Target, the bacterial Tse2 ADP-ribosyltransferase toxin domain-containing protein: MQVEDLFLAPEDLYRLGNSTSPRLTNIRRPKDVDTIDVNGIAVVVANGKGISLSTKQRLDSAPMSGWVWKIPKGVQVPSGLRLLNDRPGHYSLCPVSNMPLDEFKGLLSKMAMKCQKVFKKQVV

Starting design, a 65-residue minibinder: SFEKELAYLKIRFYMGAYNIIKTLKYGGKKEEAIKLKEKVKKITPDSDSSFQVIFNMIDEVLEEN

Computed backbone of the complex, before any changes:
């Protein structure tokens, strides 16, 4: 049986950000998520698109520099979010159901509080 | 404001209904999905016409073979 721990980090996960933030709430549409308009409110579509997180191996092989932020193995995601291991070394941090964009950002802010800034990655 | 908070609650209600209807339909319970749609429509006030996009999504799911 294929098992994914959709509600906690199954391994250490990583994200490039800046010196103060893992940049989880910097959502671009439609690149990061799809939205629809409902009564003037942007609503995120729960279709597996979300904010990217990487394994250490994928992070190390990337040609990008920046501050590395870590979500330690075993950290639970906020209720309303899930992790989807949608390809090798890549996870999508995404909503479990359609929700207002502001609510999604609020949940991502809670997740950001669980991230640890660990080192600055430089690519020579 | 109260109006924005009410709109968010209504979005969660109608989107919740959509998700349940979709789950029933793709779980092989189309008749139950249709019955739920009719119950939701029956309790939907005319003032909620701005949420019609969600009912359109429900109809698309139910019409898919």
């Amino acid at each position: 049986m294929q098992v994914e721990d959709l509600f906690l980090a199954p391994e250490d996960l990583y994200r490039l950000g800046n010196s103060t933030s893992p940049r989880l709430t910097n959502i671009r549409r439609p690149k990061d998520v799809d939205t629809i308009d409902v009564n003037g409110i942007a609503v995120v579509v729960a279709n597996g698109k979300g904010i990217s997180l990487s394994t250490k191996q994928r992070l190390d092989s990337a040609p990008m520099s920046g501050w590395v932020w870590k979500i330690p193995k075993g950290v639970q995601v906020p209720s309303g979010l899930r992790l989807l291991n949608d390809r090798p070394g890549h996870y999508s941090l995404c909503p479990v159901s359609n929700m207002p964009l502001d609510e999604f950002k609020g949940l991502l802010s809670k997740m950001a509080m669980k991230c640890q800034k660990v080192f600055k990655k430089q690519v020579v | 404001s109260f109006e924005k908070e009410l709109a968010y609650l209504k979005i969660r209600f109608y989107m919740g209904a959509y998700n349940i209807i979709k789950t029933l339909k793709y779980g092989g319970k189309k008749e139950e999905a249709i019955k739920l749609k009719e119950k939701v429509k029956k309790i939907t006030p005319d003032s909620d016409s701005s949420f019609q996009v969600i009912f359109n999504m429900i109809d698309e799911v139910l019409e898919e073979n």

The site examined on the target comprised strand residues Ile36, Asp37, Val38, Ile41 and Val43, loop residues Asn39, Val45 and Ser97 to Pro100, and helix residues Asp102 and Glu103. All structures and binding outcomes described here were computed, not measured. In each round, mutations were made in the best design so far, termed the template. The first template was the starting design, which could not be placed reliably on the target.

## Round 1

When p.Ala7Met/p.Tyr8Val/p.Phe51Leu was made in the binder, predicted binding stayed about the same. Positions 7 and 8 lay in the binder's first helix and position 51 in a loop. Reshaping these largely nonpolar side chains left the binding mode unresolved, so no contacts could be compared. The template was retained.

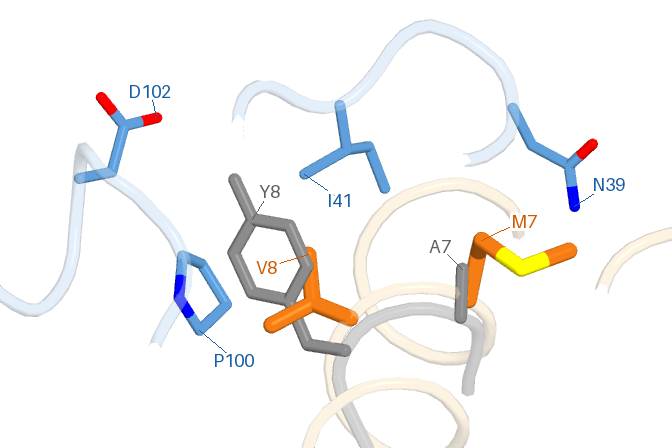
Binder mutations p.Ala7Met/p.Tyr8Val, with old side chains in gray, new ones in orange, and target Asn39, Ile41, Pro100 and Asp102 in blue. In every panel, a dashed line is a polar contact in that particular model; some don't hold up in repeat predictions, and the text doesn't count them.

## Round 2

The p.Arg12Gln/p.Ser50His/p.Phe51Thr variant lost predicted affinity. It removed a positive charge from helix 1 and altered adjacent loop residues. Neither design had a dependable placement, so contacts could not explain the loss, and the mutations were dropped.

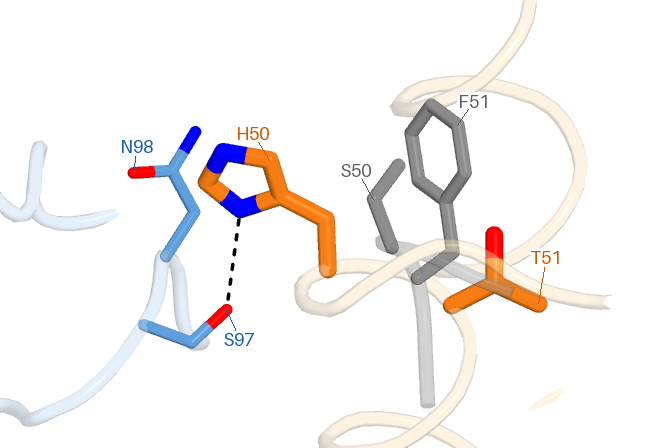
Binder mutations p.Ser50His/p.Phe51Thr near target Ser97 and Asn98, with the old binder laid onto the new pose.

## Round 3

Introducing p.Ala7Asn/p.Ile11Val yielded a binder predicted to grip the target far more firmly than the template. A defined interface emerged along helix 1: binder Asn7 hydrogen-bonded to the backbone and side chain of target Asn39, while binder Val11 rested against target Val38 and Ile41. An amide plausibly suited the polar loop, and a compact hydrocarbon the nonpolar strand residues, although their contributions were not separated. This variant became the template.

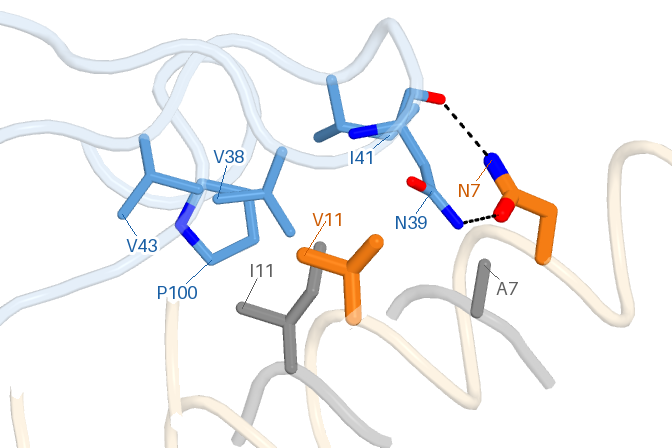
Binder mutations p.Ala7Asn/p.Ile11Val with target Val38, Asn39, Ile41, Val43 and Pro100.

## Round 4

Relative to the template, p.Phe51Tyr weakened the modelled association with the target. Binder Phe51 had lain against target Val38 and Asn39, whereas tyrosine contacted only Asn39. Binder Ser50 also lost its hydrogen bond to Asn39, though binder Val53 gained contact with Val38. The added hydroxyl may have unsettled the loop in this background, and Phe51 was kept.

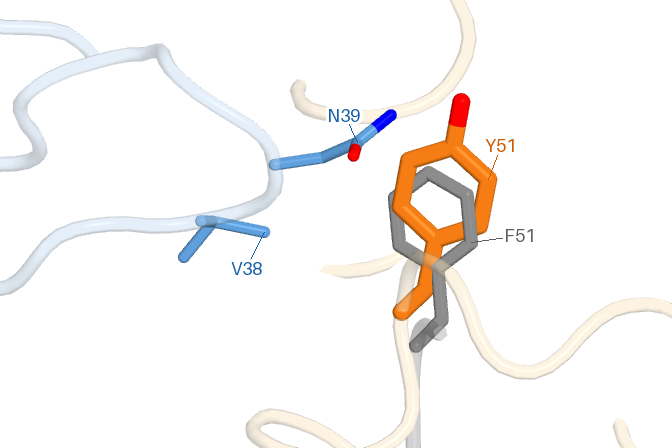
Binder mutation p.Phe51Tyr beside target Val38 and Asn39.

## Round 5

With p.Asn19Glu in the binder, predicted binding fell sharply. Asn19, in helix 1, had nestled against target Ser97 and Asn98 and hydrogen-bonded to the Asn98 backbone. Glutamate kept a backbone bond but lost the packing, and a new contact between binder Val53 and target Val38 did not compensate. The longer, charged side chain probably fitted this neutral loop poorly, and it was not adopted.

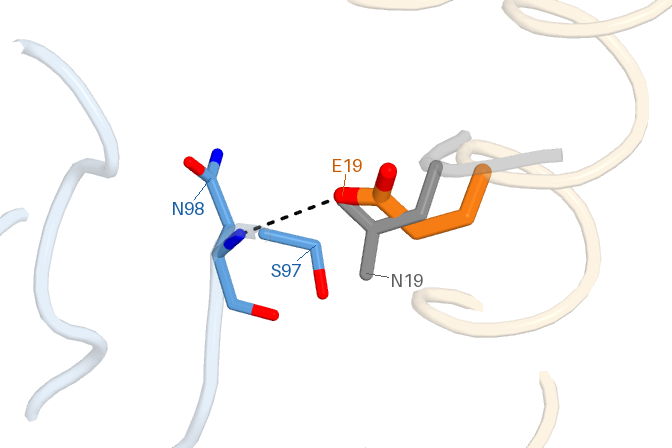
Binder mutation p.Asn19Glu beside target Ser97 and Asn98.

## Round 6

The p.Met15Phe variant lost much of its predicted affinity. Met15, midway along helix 1, had contacted target Val43 and Asn98; with phenylalanine there, the binder could no longer be positioned with confidence. A rigid ring may have been too bulky for a space that accommodated flexible methionine. The template was unchanged.

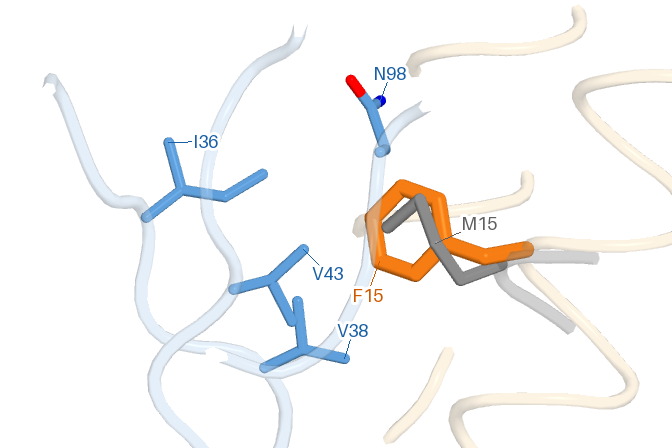
Binder mutation p.Met15Phe with target Ile36, Val38, Val43 and Asn98.

## Round 7

The p.Met15Val mutation yielded a binder expected to hold the target more firmly than the template did. Valine preserved methionine's contacts with target Val43 and Asn98, and binder Tyr18 now also leaned on Asn98. Together with the phenylalanine result, this suggested that a small nonpolar residue at position 15 let the helix settle more closely. Val15 was carried forward.

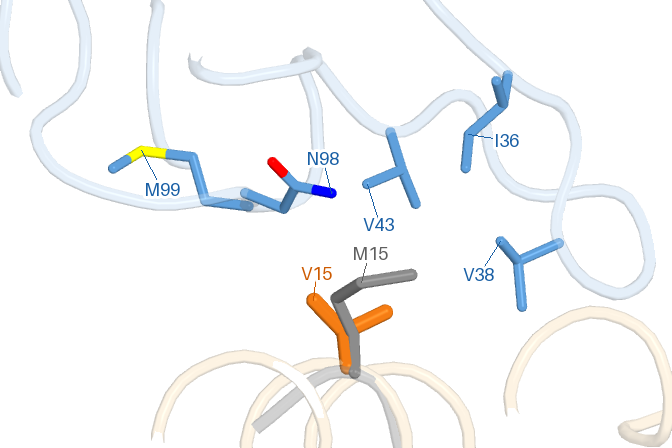
Binder mutation p.Met15Val with target Ile36, Val38, Val43, Asn98 and Met99.

## Round 8

Compared with the template, p.Asn7Glu/p.Val15Lys/p.Asn19Ser greatly weakened the predicted association. The replaced residues had engaged target Asn39, Val43, Ser97 and Asn98, and without them no reliable complex was obtained. Burying lysine beside target Val43 would probably be costly, but the loss of either binder asparagine could also have contributed. The variant was discarded.

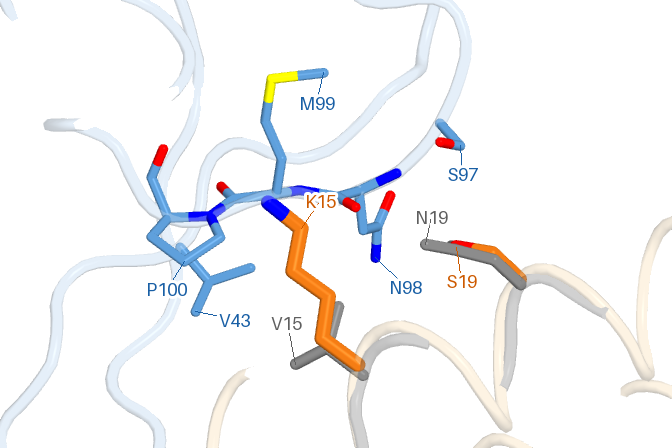
Binder mutations p.Val15Lys/p.Asn19Ser near target Val43 and Ser97 to Pro100, with the variant laid onto the template's pose.

## Round 9

When p.Asn19Ala/p.Ser50Thr/p.Phe51His was introduced, computed binding dropped steeply, and the binder's placement became uncertain. In the template, Asn19 had held target Ser97 and Asn98, Ser50 had hydrogen-bonded to target Asn39, and Phe51 had covered target Val38 and Asn39. Alanine lacks a hydrogen-bonding side chain, but its effect could not be separated from those of the loop mutations. None was retained.

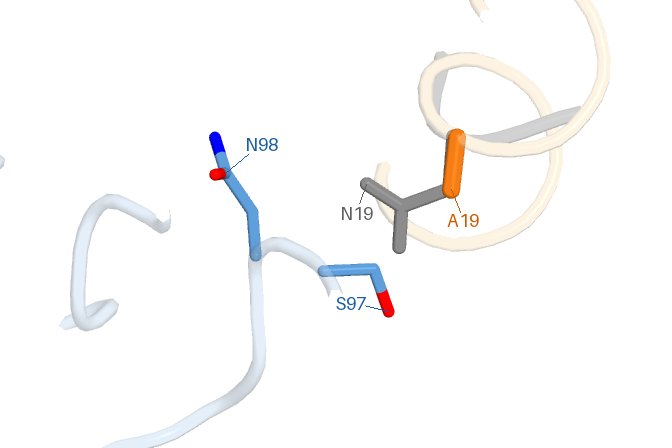
Binder mutation p.Asn19Ala near target Ser97 and Asn98, with the variant superposed on the template's pose.

## Round 10

The p.Tyr8Phe/p.Val15Ile/p.Tyr18Phe variant showed a large loss of predicted affinity. The contacts did not explain it: binder position 8 still met target Ile41 and Pro100, position 15 met Val43 and Asn98, and position 18 met Asn98. Crowding by isoleucine and removal of the tyrosine hydroxyls were both possible causes. The template stood.

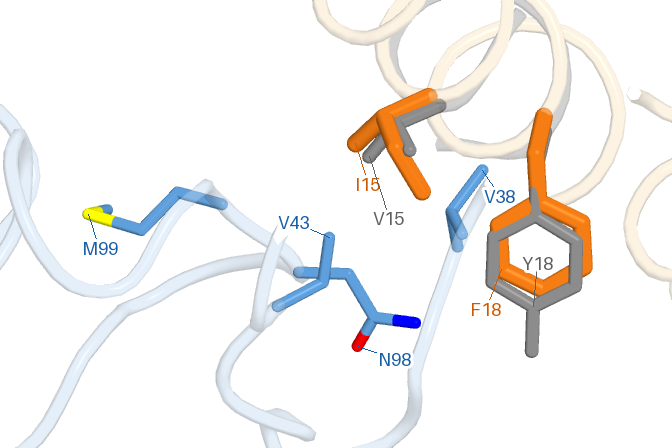
Binder mutations p.Val15Ile/p.Tyr18Phe with target Val38, Val43, Asn98 and Met99.

## Round 11

Introducing p.Asn7Asp/p.Tyr18Thr/p.Ile54Val gave a binder predicted to grip less firmly than the template. Binder Asp7 only grazed target Asn39, forfeiting the hydrogen bonds made by asparagine. Thr18 exchanged packing for a hydrogen bond to target Asn98, and Val54, in helix 3, stayed against target Val38. Elsewhere, binder Asn19 gained a hydrogen bond to Asn98, while binder Ser50 and Val53 gained packing with target Asn39 and Ile36, respectively. Losing the amide donor at position 7 may have outweighed these gains, though that mutation was not tested alone. The variant was set aside.

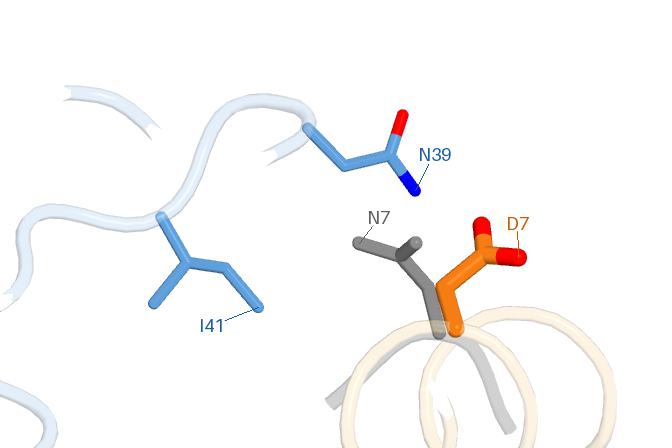
Binder mutation p.Asn7Asp beside target Asn39 and Ile41.

## Round 12

Relative to the template, p.Asn7Thr/p.Val11Ala/p.Val15Ile severely weakened the modelled association. No trustworthy arrangement replaced the earlier contacts with target Val38, Asn39, Ile41, Val43 and Asn98. Threonine and alanine may have been too short to reach their partners. Binder Ile15 had now appeared in two much poorer variants, but never alone. The template was kept.

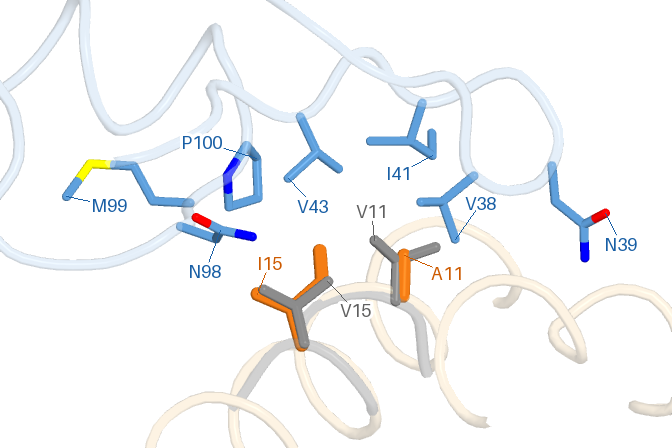
Binder mutations p.Val11Ala/p.Val15Ile with target residues including Val38, Ile41, Val43 and Asn98.

## Round 13

When p.Tyr18Trp/p.Lys22Glu/p.Phe51Tyr was made in the binder, predicted binding rose. Trp18 kept the contact with target Asn98 and extended to target Ile36 and Val45, nonpolar partners suited to its larger ring. Glu22 hydrogen-bonded to Asn98, whereas lysine had merely brushed target Ala46. Tyr51 retained target Val38 but not Asn39.

Binder Asn19, Ser50 and Val53 made the same gains as in round 11, and binder Met57 lost contact with target Ile36. Because p.Phe51Tyr alone had been unfavorable earlier, Trp18, Glu22 or both were the likelier source of improvement. All three mutations entered the template.

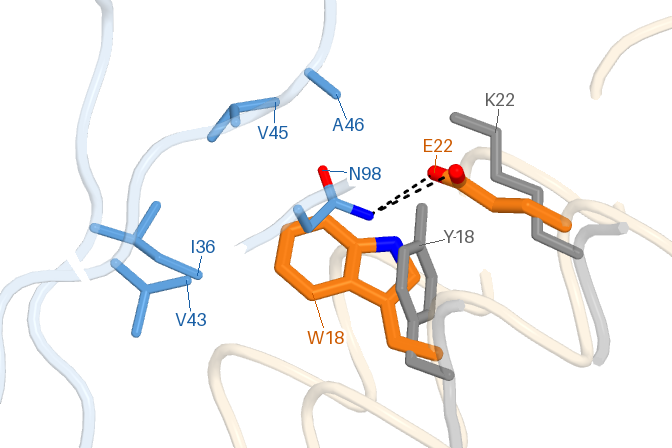
Binder mutations p.Tyr18Trp/p.Lys22Glu with target Ile36, Val43, Val45, Ala46 and Asn98.

## Round 14

The p.Val11Tyr variant lost a great deal of computed affinity. Tyrosine kept valine's contacts with target Val38 and Ile41 and added Val43 and Pro100, while binder Met57 regained target Ile36. However, binder Asn7 lost its hydrogen bonds to target Asn39, and binder Tyr8 parted from Ile41. The large ring apparently gained contacts by prying its neighbors away, and Val11 was retained.

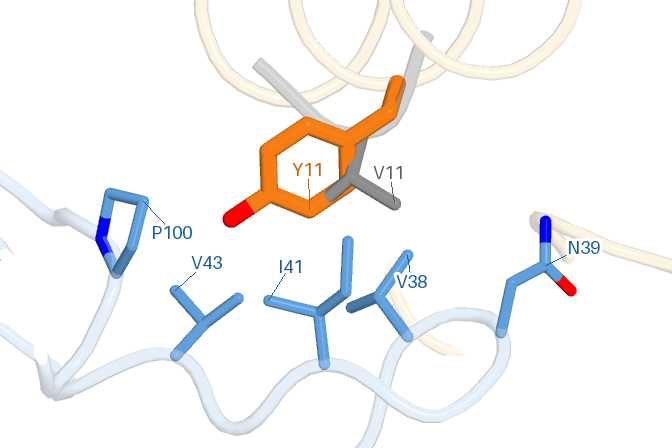
Binder mutation p.Val11Tyr with target Val38, Asn39, Ile41, Val43 and Pro100.

## Round 15

The p.Tyr51Leu mutation yielded a binder predicted to grip about as firmly as the template. Leucine scarcely reached target Val38, on which tyrosine had rested, while binder Asn7 gained packing against target Asn39. The aromatic ring seemed dispensable in this background, but the template kept Tyr51.

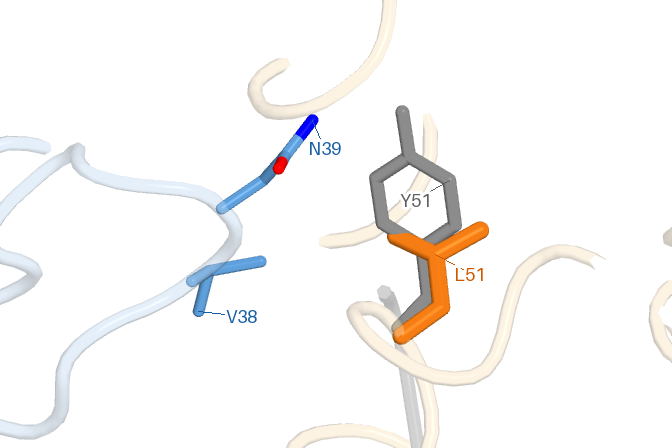
Binder mutation p.Tyr51Leu beside target Val38 and Asn39.

## Round 16

Compared with the template, p.Tyr51Val did not appreciably alter the predicted association. Valine maintained the contact with target Val38 despite its smaller size, again suggesting some tolerance at this loop position. The template was unchanged.

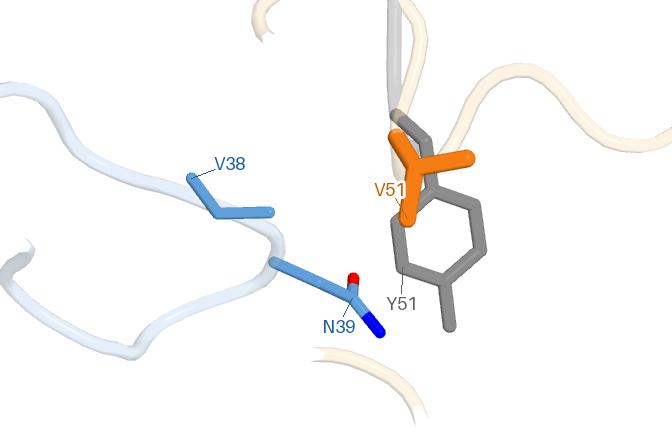
Binder mutation p.Tyr51Val beside target Val38 and Asn39.

## Round 17

With p.Asn7Gln in the binder, predicted binding stayed roughly level. Glutamine preserved the hydrogen bond to the backbone of target Asn39 but not that to its side chain. Binder Tyr51 gained packing and a hydrogen bond with Asn39, and binder Met57 lost contact with target Val45. The longer amide appeared an adequate substitute, perhaps aided by Tyr51, but Asn7 remained in the template.

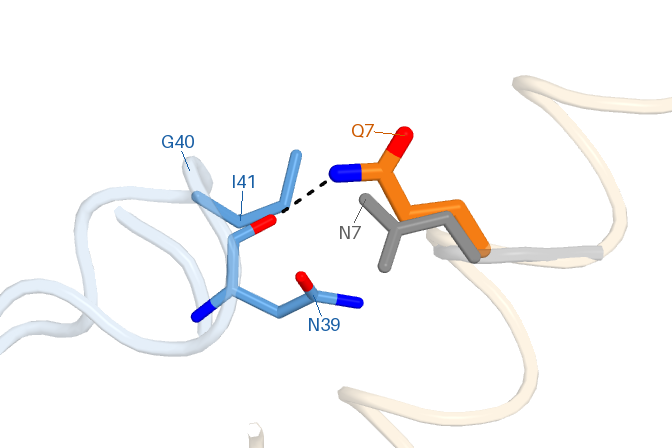
Binder mutation p.Asn7Gln with target Asn39, Gly40 and Ile41.

## Final design and site preferences

The best design overall came from round 13: SFEKELNYLKVRFYVGAWNIIETLKYGGKKEEAIKLKEKVKKITPDSDSSYQVIFNMIDEVLEEN

It carried p.Ala7Asn/p.Ile11Val/p.Met15Val/p.Tyr18Trp/p.Lys22Glu/p.Phe51Tyr, had a confidently modelled interface, and was predicted to bind far better than the starting design.

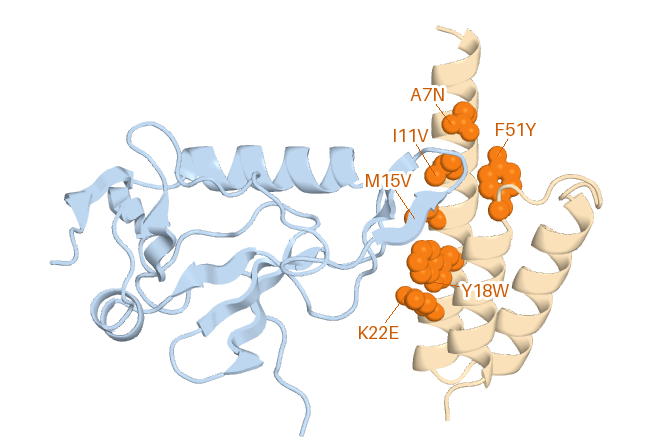
The whole final complex, with the target in pale blue, the binder in pale orange and side chains that differ from the start as orange spheres.

The predictions favored an interface carried mainly by one face of binder helix 1. At its center, compact valines at positions 11 and 15 met target Val38, Ile41 and Val43. Neutral amides flanked them: asparagine or glutamine at position 7 for target Asn39, and asparagine at position 19 for target Asn98. Binder Trp18, reaching target Ile36 and Val45, and Glu22, bonding to Asn98, were favored in combination.

Binder Tyr8 lay against target Ile41 and Pro100, and binder Arg12 formed a salt bridge with target Glu103, though neither was varied alone. The binder's loop and helix 3 added packing through Ser50, Tyr51, Val53, Ile54 and Met57, with position 51 also accepting leucine or valine in the final background.

The predictions argued against aromatic bulk at positions 11 and 15 and against glutamate at position 19. Less certainly, because they were tested only alongside other mutations, they disfavored acidic residues or threonine at position 7, alanine at 11, lysine or isoleucine at 15, and shorter side chains at 19.